Student: This site on glycerol dehydrogenase offers an exposed strand edge with backbone groups to satisfy, next to loops mixing greasy and charged side chains. How does a 73-residue minibinder cover both?

The target sequence is MAKILCSPSKYVQGAGELKKLGEYAQKYGKKALVLITESGYKRIGDVVNTGFEGYEITPVYEYFNRECSKNEINRLVDIMNEKGCDVVIGIGGGKILDTAKAVAYYKEAPVLICPTIASTDAPCSALSVIYTDAGVFEEYLFLPANPDMVLMDRDHCKVTGKTYRFRNG

The starting binder is ESIMDRIEREFRALAREGRIEEADIPDDPAFFQHVLAMMIAGNEAVAEVVVDGNRFIVRLTGPTSFTLERLPN

In silico complex, binder last:
Amino acid sequence: MAKILCSPSKYVQGAGELKKLGEYAQKYGKKALVLITESGYKRIGDVVNTGFEGYEITPVYEYFNRECSKNEINRLVDIMNEKGCDVVIGIGGGKILDTAKAVAYYKEAPVLICPTIASTDAPCSALSVIYTDAGVFEEYLFLPANPDMVLMDRDHCKVTGKTYRFRNG
Amino acid sequence: ESIMDRIEREFRALAREGRIEEADIPDDPAFFQHVLAMMIAGNEAVAEVVVDGNRFIVRLTGPTSFTLERLPN
Repeated sequence: MAKILCSPSKYVQGAGELKKLGEYAQKYGKKALVLITESGYKRIGDVVNTGFEGYEITPVYEYFNRECSKNEINRLVDIMNEKGCDVVIGIGGGKILDTAKAVAYYKEAPVLICPTIASTDAPCSALSVIYTDAGVFEEYLFLPANPDMVLMDRDHCKVTGKTYRFRNG
Repeated sequence: ESIMDRIEREFRALAREGRIEEADIPDDPAFFQHVLAMMIAGNEAVAEVVVDGNRFIVRLTGPTSFTLERLPN
């Protein structure tokens, strides 16, 4: 089989972009596993719900309460299979985004990454850091490509009044 | 010249050529720096970037070089 070049990744930043999440996500699937923490959902769940209204895609929310571990990844893959999800959306900080990327990789599904914490550099890259359930580093999972889309809503990623920044030190 | 200075220079060039309005130049080009880092790390030669509804194509043209094009909306 000839190697197929993927479509270019899409990087989006702007105020209110989470309210348009479904507009972007419907291009990738019809039922999205949306990975978010319970506290994250309490903070911005209304915004994310608004983002899905009126588009041809339905969210299935799953709370991330555990480590980016093989067990958590397998649990989420099983949920995708059970519920028929065909796209993964990660909303939050580094560990949740690494988990979303890994789940999408094993499901062979598209992945959209929505960072809400400006201090993490790694969550958008083609790498997920895997830990044991106890939080001990286990391995690097090198992914075949960057996420299909990175979306940064300036209203929810600028807690200090700043957009995402590169940090090398 | 820092990557941030190069990004700013590319936007200024687009403005001088009338290909973007001064008001549509991003206030903080740090997002573009992040995108370039992602492209380099992921071996992406081309990416679509949208900032506040303004669409761009970023192309890596060498180990430390890139071009920035404005796309029509």

Tutor: All the structures and binding verdicts here come from computation, not experiment. Initially, the binder's first strand pairs with target Ser9, Tyr11 and Gln13, while its second helix lies over target Tyr11, Met152 and Phe166. Each candidate makes swaps in the parent, the best binder so far.

Student: Take Gln33→Phe, Met38→Ala, Ala47→Pro and Val50→Leu. Is binding increased, decreased or unchanged?

Tutor: Greatly decreased, by prediction, with no reliable pose. Alanine shortens a helix side chain that covered target Tyr11 and Cys124, and proline may distort the pairing strand, but neither is tested alone.

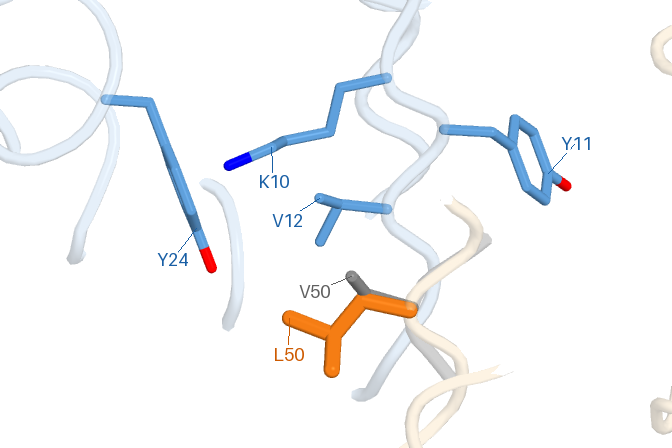
Val50→Leu near target Lys10, Tyr11 and Val12, with the old side chain gray, the new orange and target residues blue. In every panel, a dashed line is a polar contact in that particular model; only those that persist from model to model count as bonds in the text.

Student: Assume Ala37→Ile, Glu44→Asn and Glu48→Tyr. Is binding predicted to drop?

Tutor: Yes, steeply, and the placement becomes uncertain. The parent's loop residue Glu44 hydrogen-bonds to target Ser9, Tyr11 and Asn146, and the shorter asparagine might not reach them all.

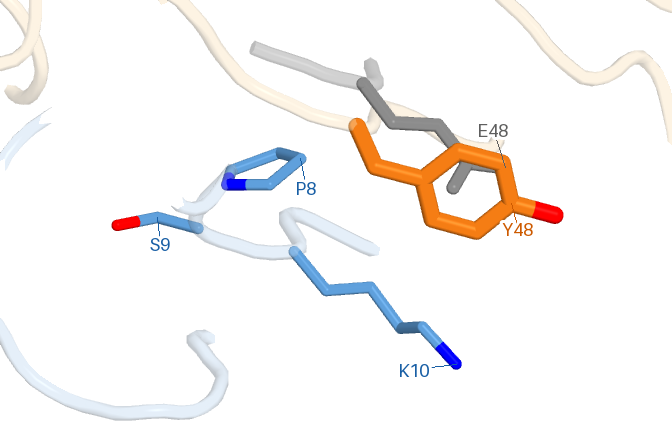
Glu48→Tyr beside target Pro8, Ser9 and Lys10.

Student: How would Met39→Lys and Val51→Tyr change engagement?

Tutor: They weaken predicted engagement considerably. Both positions were peripheral. On the strand, Tyr51 now rests against target Gln13 and hydrogen-bonds to Arg154, but the binder shifts and its Glu44 loses the bond to target Tyr11. New contacts need not mean a better fit.

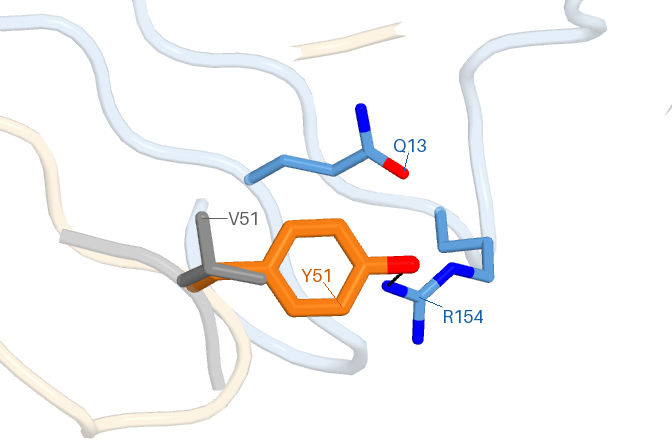
Val51→Tyr with target Gln13 and Arg154.

Student: Briefly, what is expected of Glu44→Leu with Ala47→Val?

Tutor: Much diminished binding is expected, without a trustworthy pose. Leucine cannot make glutamate's side-chain hydrogen bonds, and valine may crowd the spot where Ala47 met target Tyr11.

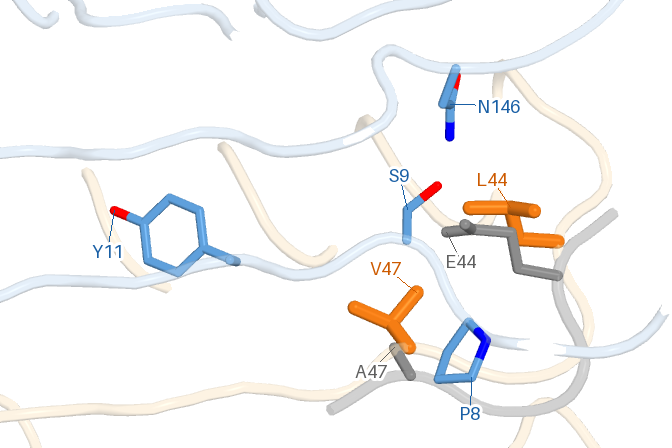
Glu44→Leu and Ala47→Val near target Ser9, Tyr11 and Asn146.

Student: How would you classify His34→Ile, Glu44→Asp, Glu48→Met and Asp52→Thr?

Tutor: As a large predicted decrease, with no settled placement. Aspartate keeps the charge at 44 but shortens its reach. Threonine cannot preserve the salt bridge from loop residue Asp52 to target Arg154. Either could matter, as could losing the helix's His34 ring against target Met152.

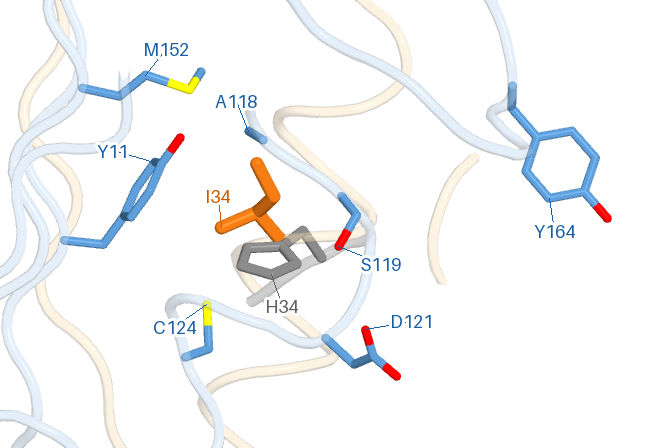
His34→Ile amid target Tyr11, Cys124 and Met152.

Student: Suppose Phe31→Gln, Ala37→Phe and Gly42→Ser, all in the second helix. Does predicted binding fall?

Tutor: Yes, sharply, and no dependable pose emerges. The parent's Phe31 covers target Tyr11, Val12, Gln13 and Met152. Polar glutamine plausibly suits that largely nonpolar patch less well, though the other swaps may contribute.

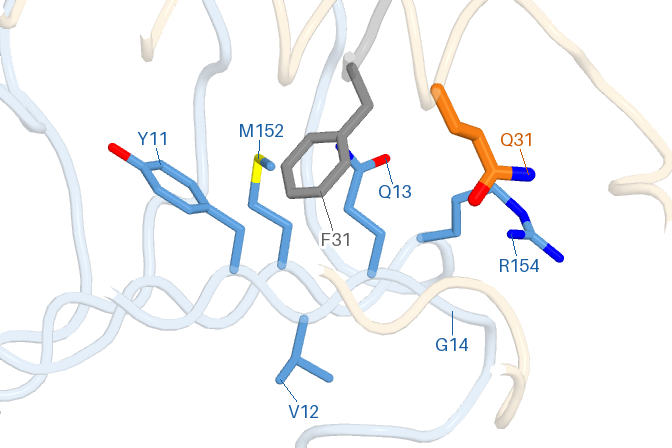
Phe31→Gln facing target Tyr11, Val12, Gln13 and Met152.

Student: What do Asp28→Gln, Val35→Leu, Glu44→Ser and Val50→Leu do to engagement?

Tutor: The prediction weakens it greatly. Both leucines keep their predecessors' contacts, but Ser44 retains only the bond to target Asn146. The pose moves, and binder Phe31, Ala47 and Glu48 each lose some packing on the target strand.

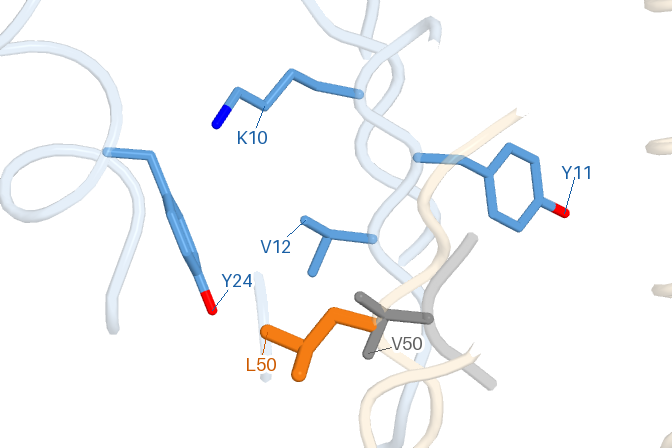
Val50→Leu alongside target Lys10, Tyr11 and Val12.

Student: Your short forecast for Ala30→Ile, Phe31→His, Met38→Ile and Glu44→Tyr?

Tutor: Binding is expected to diminish severely. In a shifted pose, His31 leaves target Tyr11 and Met152 for Arg154 and Val159. Tyr44 bonds to the backbone of target Cys124 but gives up glutamate's hydrogen bonds, and Ile38 loses the backbone bond to Asn146.

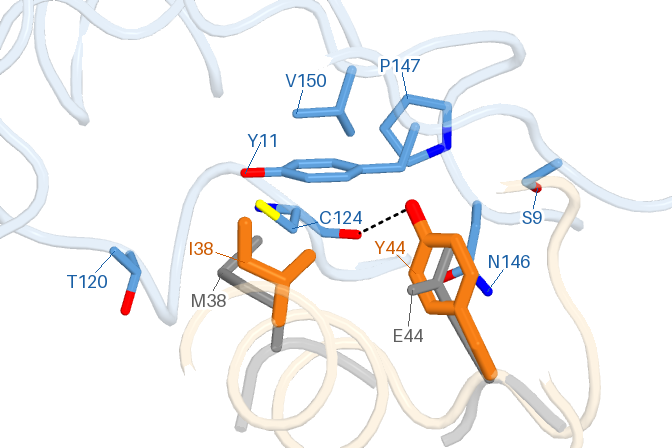
Glu44→Tyr and Met38→Ile near target Ser9, Cys124 and Asn146, with the old binder overlaid on the new pose.

Student: Gln33→Phe, His34→Met and Glu48→Tyr: up, down or unchanged?

Tutor: Predicted binding is about unchanged, so the parent stays. Phe33 moves from target Phe166 to Thr120, Met34 still meets Met152, and Tyr48 continues the strand pairing with altered partners. That pairing uses backbone atoms, which may explain the tolerance at 48.

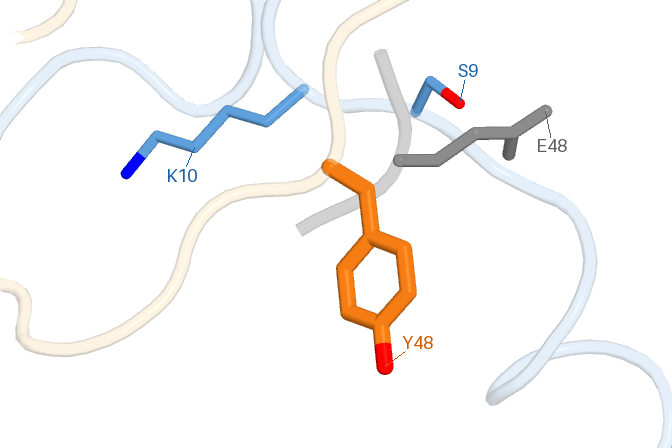
Glu48→Tyr next to target Ser9 and Lys10.

Student: Assume Ala37→Met, Met38→Asn, Thr64→Glu and Ser65→Glu. Is a drop predicted?

Tutor: No, binding is predicted to rise, and this becomes the parent. In the helix, Met37 reaches target Tyr164, while Asn38 stays against Tyr11 and adds hydrogen bonds to the backbone of Cys124 and Ser125. An amide suits such exposed loop backbone.

Glu64, in a loop that previously made no lasting contact, forms a salt bridge with target Arg167; Glu65 finds no steady partner. The pose adjusts, bringing binder Ile3 onto target Tyr164 and Phe166. The credit belongs to the set.

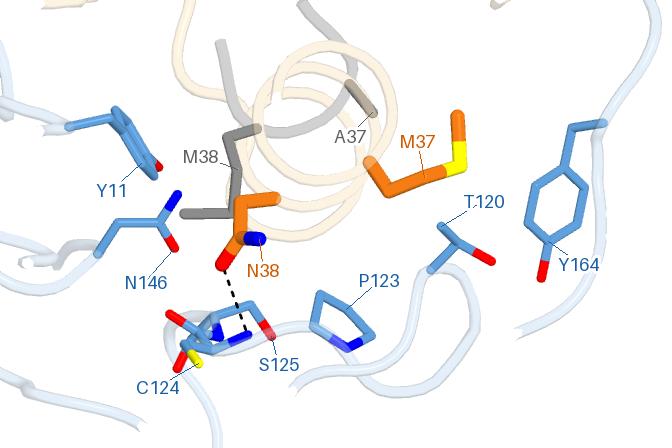
Met38→Asn and Ala37→Met with target Tyr11, Cys124, Ser125 and Tyr164.

Student: How would Val35→Ser and Glu64→Leu alter engagement?

Tutor: It is modelled as far weaker. Ser35 still touches target Tyr11, but uncharged Leu64 loses Arg167 and Phe166. The binder shifts and its Ile3 lets go too, suggesting that Glu64 helps hold this target loop.

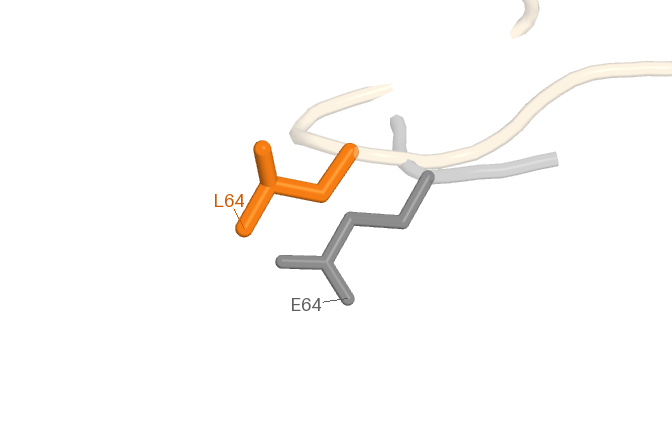
Glu64→Leu, with the old binder overlaid on the new pose and no target residue near enough to draw.

Student: In short, what should Glu1→Gly, Ala41→Asn, Val51→Ser and Phe66→Tyr do?

Tutor: They are expected to diminish binding. On the third strand, Tyr66 keeps target Phe166 and pairs with Gly169, while Ser51 gains a bond to Gln13. However, binder Asp28 loses its bond to target Gln13, and Glu64 its bond to the Arg167 backbone. These trades don't clearly explain the decline.

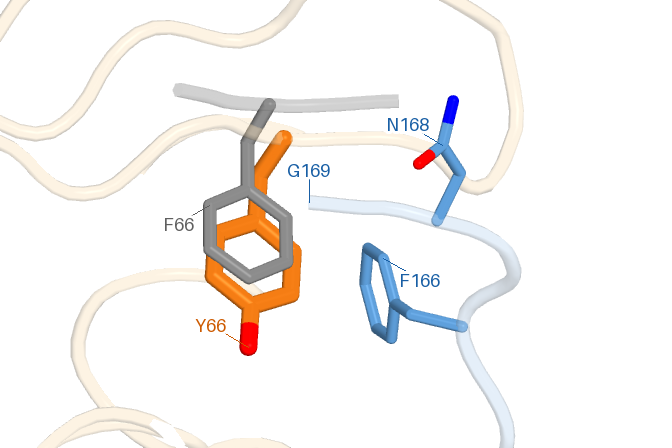
Phe66→Tyr by target Phe166, Asn168 and Gly169.

Student: Which way does binding go with Ile3→Val, Phe31→Leu, Asn38→Asp and Glu48→Gln?

Tutor: Far down, in the prediction. In the first helix, Val3 loses isoleucine's hold on target Tyr164 and Phe166. Leu31 slips off Tyr11 as the pose shifts. Asp38 drops the Ser125 bond, and its charge may sit badly in this enclosed spot.

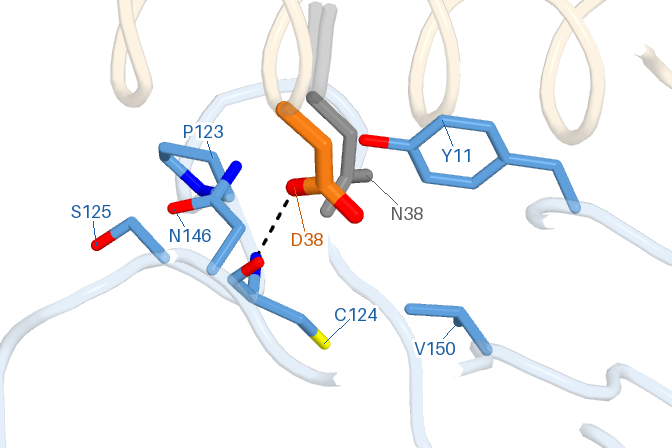
Asn38→Asp among target Tyr11, Pro123, Cys124 and Ser125.

Student: Suppose Ser2→Tyr, Phe11→Leu, Met37→Glu and Leu60→Arg. Is binding predicted to fall?

Tutor: Yes, heavily. Glu37 abandons target Tyr164, as does binder Ile3, and Tyr2 makes no stable contact. A carboxylate is a poor substitute for methionine against a ring. Binder positions 11 and 60 have no steady target partners, so any effect there may act through the fold.

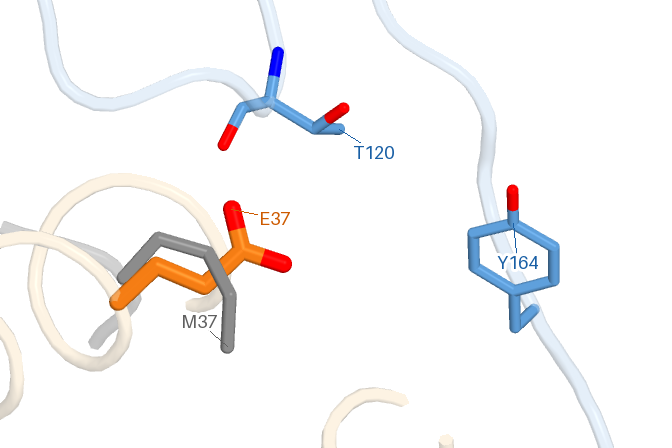
Met37→Glu near target Thr120 and Tyr164.

Student: How does engagement respond to Phe31→Tyr, Val35→Tyr and Glu48→Lys?

Tutor: It is computed to weaken greatly. Tyr31 keeps target Tyr11 and Met152 but moves from Val12 and Gln13 toward Pro123 and Cys124. Lys48 reaches the target's N-terminal stretch, and binder Ile3 detaches. The added bulk at 31 and 35 may displace the helix.

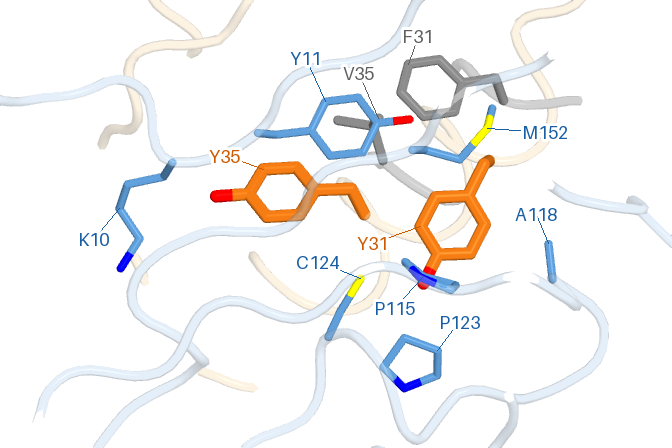
Phe31→Tyr and Val35→Tyr around target Tyr11, Pro123 and Met152.

Student: What is the expected effect of Ser2→Tyr, Asp24→Asn and Asp28→Leu?

Tutor: Enhanced binding is expected, and this is the new parent. Near the binder's N-terminus, Tyr2 lies against target Arg165 and hydrogen-bonds to it, a natural pairing for tyrosine. Binder Glu1 and Ile3 now pair with the backbone of target Asn168 and Phe166.

In the second helix, Asn24 meets target Arg154, although Leu28 gives up the Gln13 bond. Tyr2 made no such contact in the earlier candidate, so its value apparently depends on context.

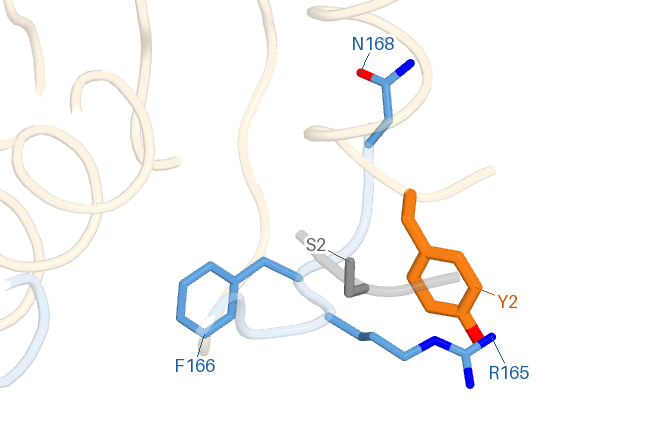
Ser2→Tyr with target Arg165, Phe166 and Asn168, the old binder overlaid on the new pose.

Student: Classify Pro29→Leu with His34→Phe.

Tutor: Predicted binding is increased, and both swaps are kept. His34 had been bonding to the backbone of target Ser119. Phe34 forgoes that, keeps Cys124 and Met152, and adds Ala118 and Val159, so a nonpolar ring seems to suit this pocket. Leu29 has no steady target contact but could help by regularizing the helix.

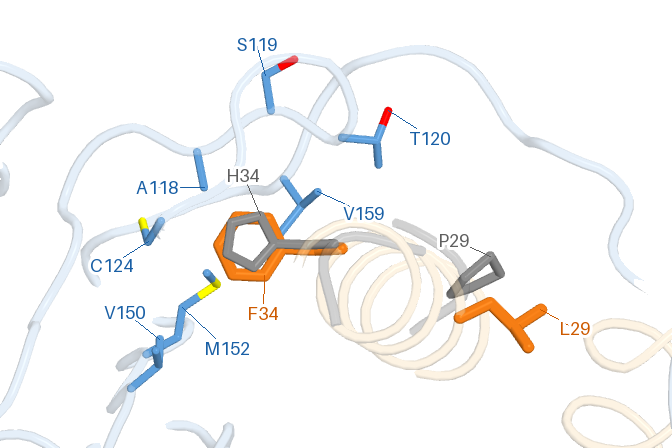
His34→Phe and Pro29→Leu, with target Ala118, Cys124, Met152 and Val159.

Student: Which design is best overall?

Tutor: That one, with a confidently modelled interface and much better predicted binding than the start. It carries Ala37→Met, Met38→Asn, Thr64→Glu, Ser65→Glu, Ser2→Tyr, Asp24→Asn, Asp28→Leu, Pro29→Leu and His34→Phe.

Its sequence is EYIMDRIEREFRALAREGRIEEANIPDLLAFFQFVLMNMIAGNEAVAEVVVDGNRFIVRLTGPEEFTLERLPN

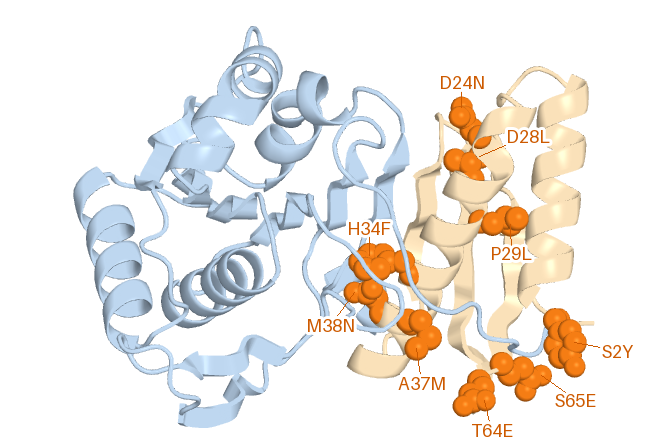
The final complex, target pale blue and binder pale orange, with side chains that differ from the start as orange spheres.

Student: So what does this target want?

Tutor: The predictions favor backbone pairing from binder residues 48, 50 and 52 to the target's strand edge, flanked by Glu44's hydrogen bonds and Asp52's salt bridge to target Arg154. The helix does best with phenylalanines at 31 and 34 around target Met152, methionine at 37 against Tyr164, and a neutral amide at 38 for the Cys124 backbone. Binder Tyr2, Ile3, Glu64 and Phe66 hold the target's C-terminal loop around Phe166.

They disfavor candidates that replace Phe31 or Glu44, put acids at 37 or 38, or make 64 greasy. Because the swaps always come in groups, those cautions remain inferences about individual positions.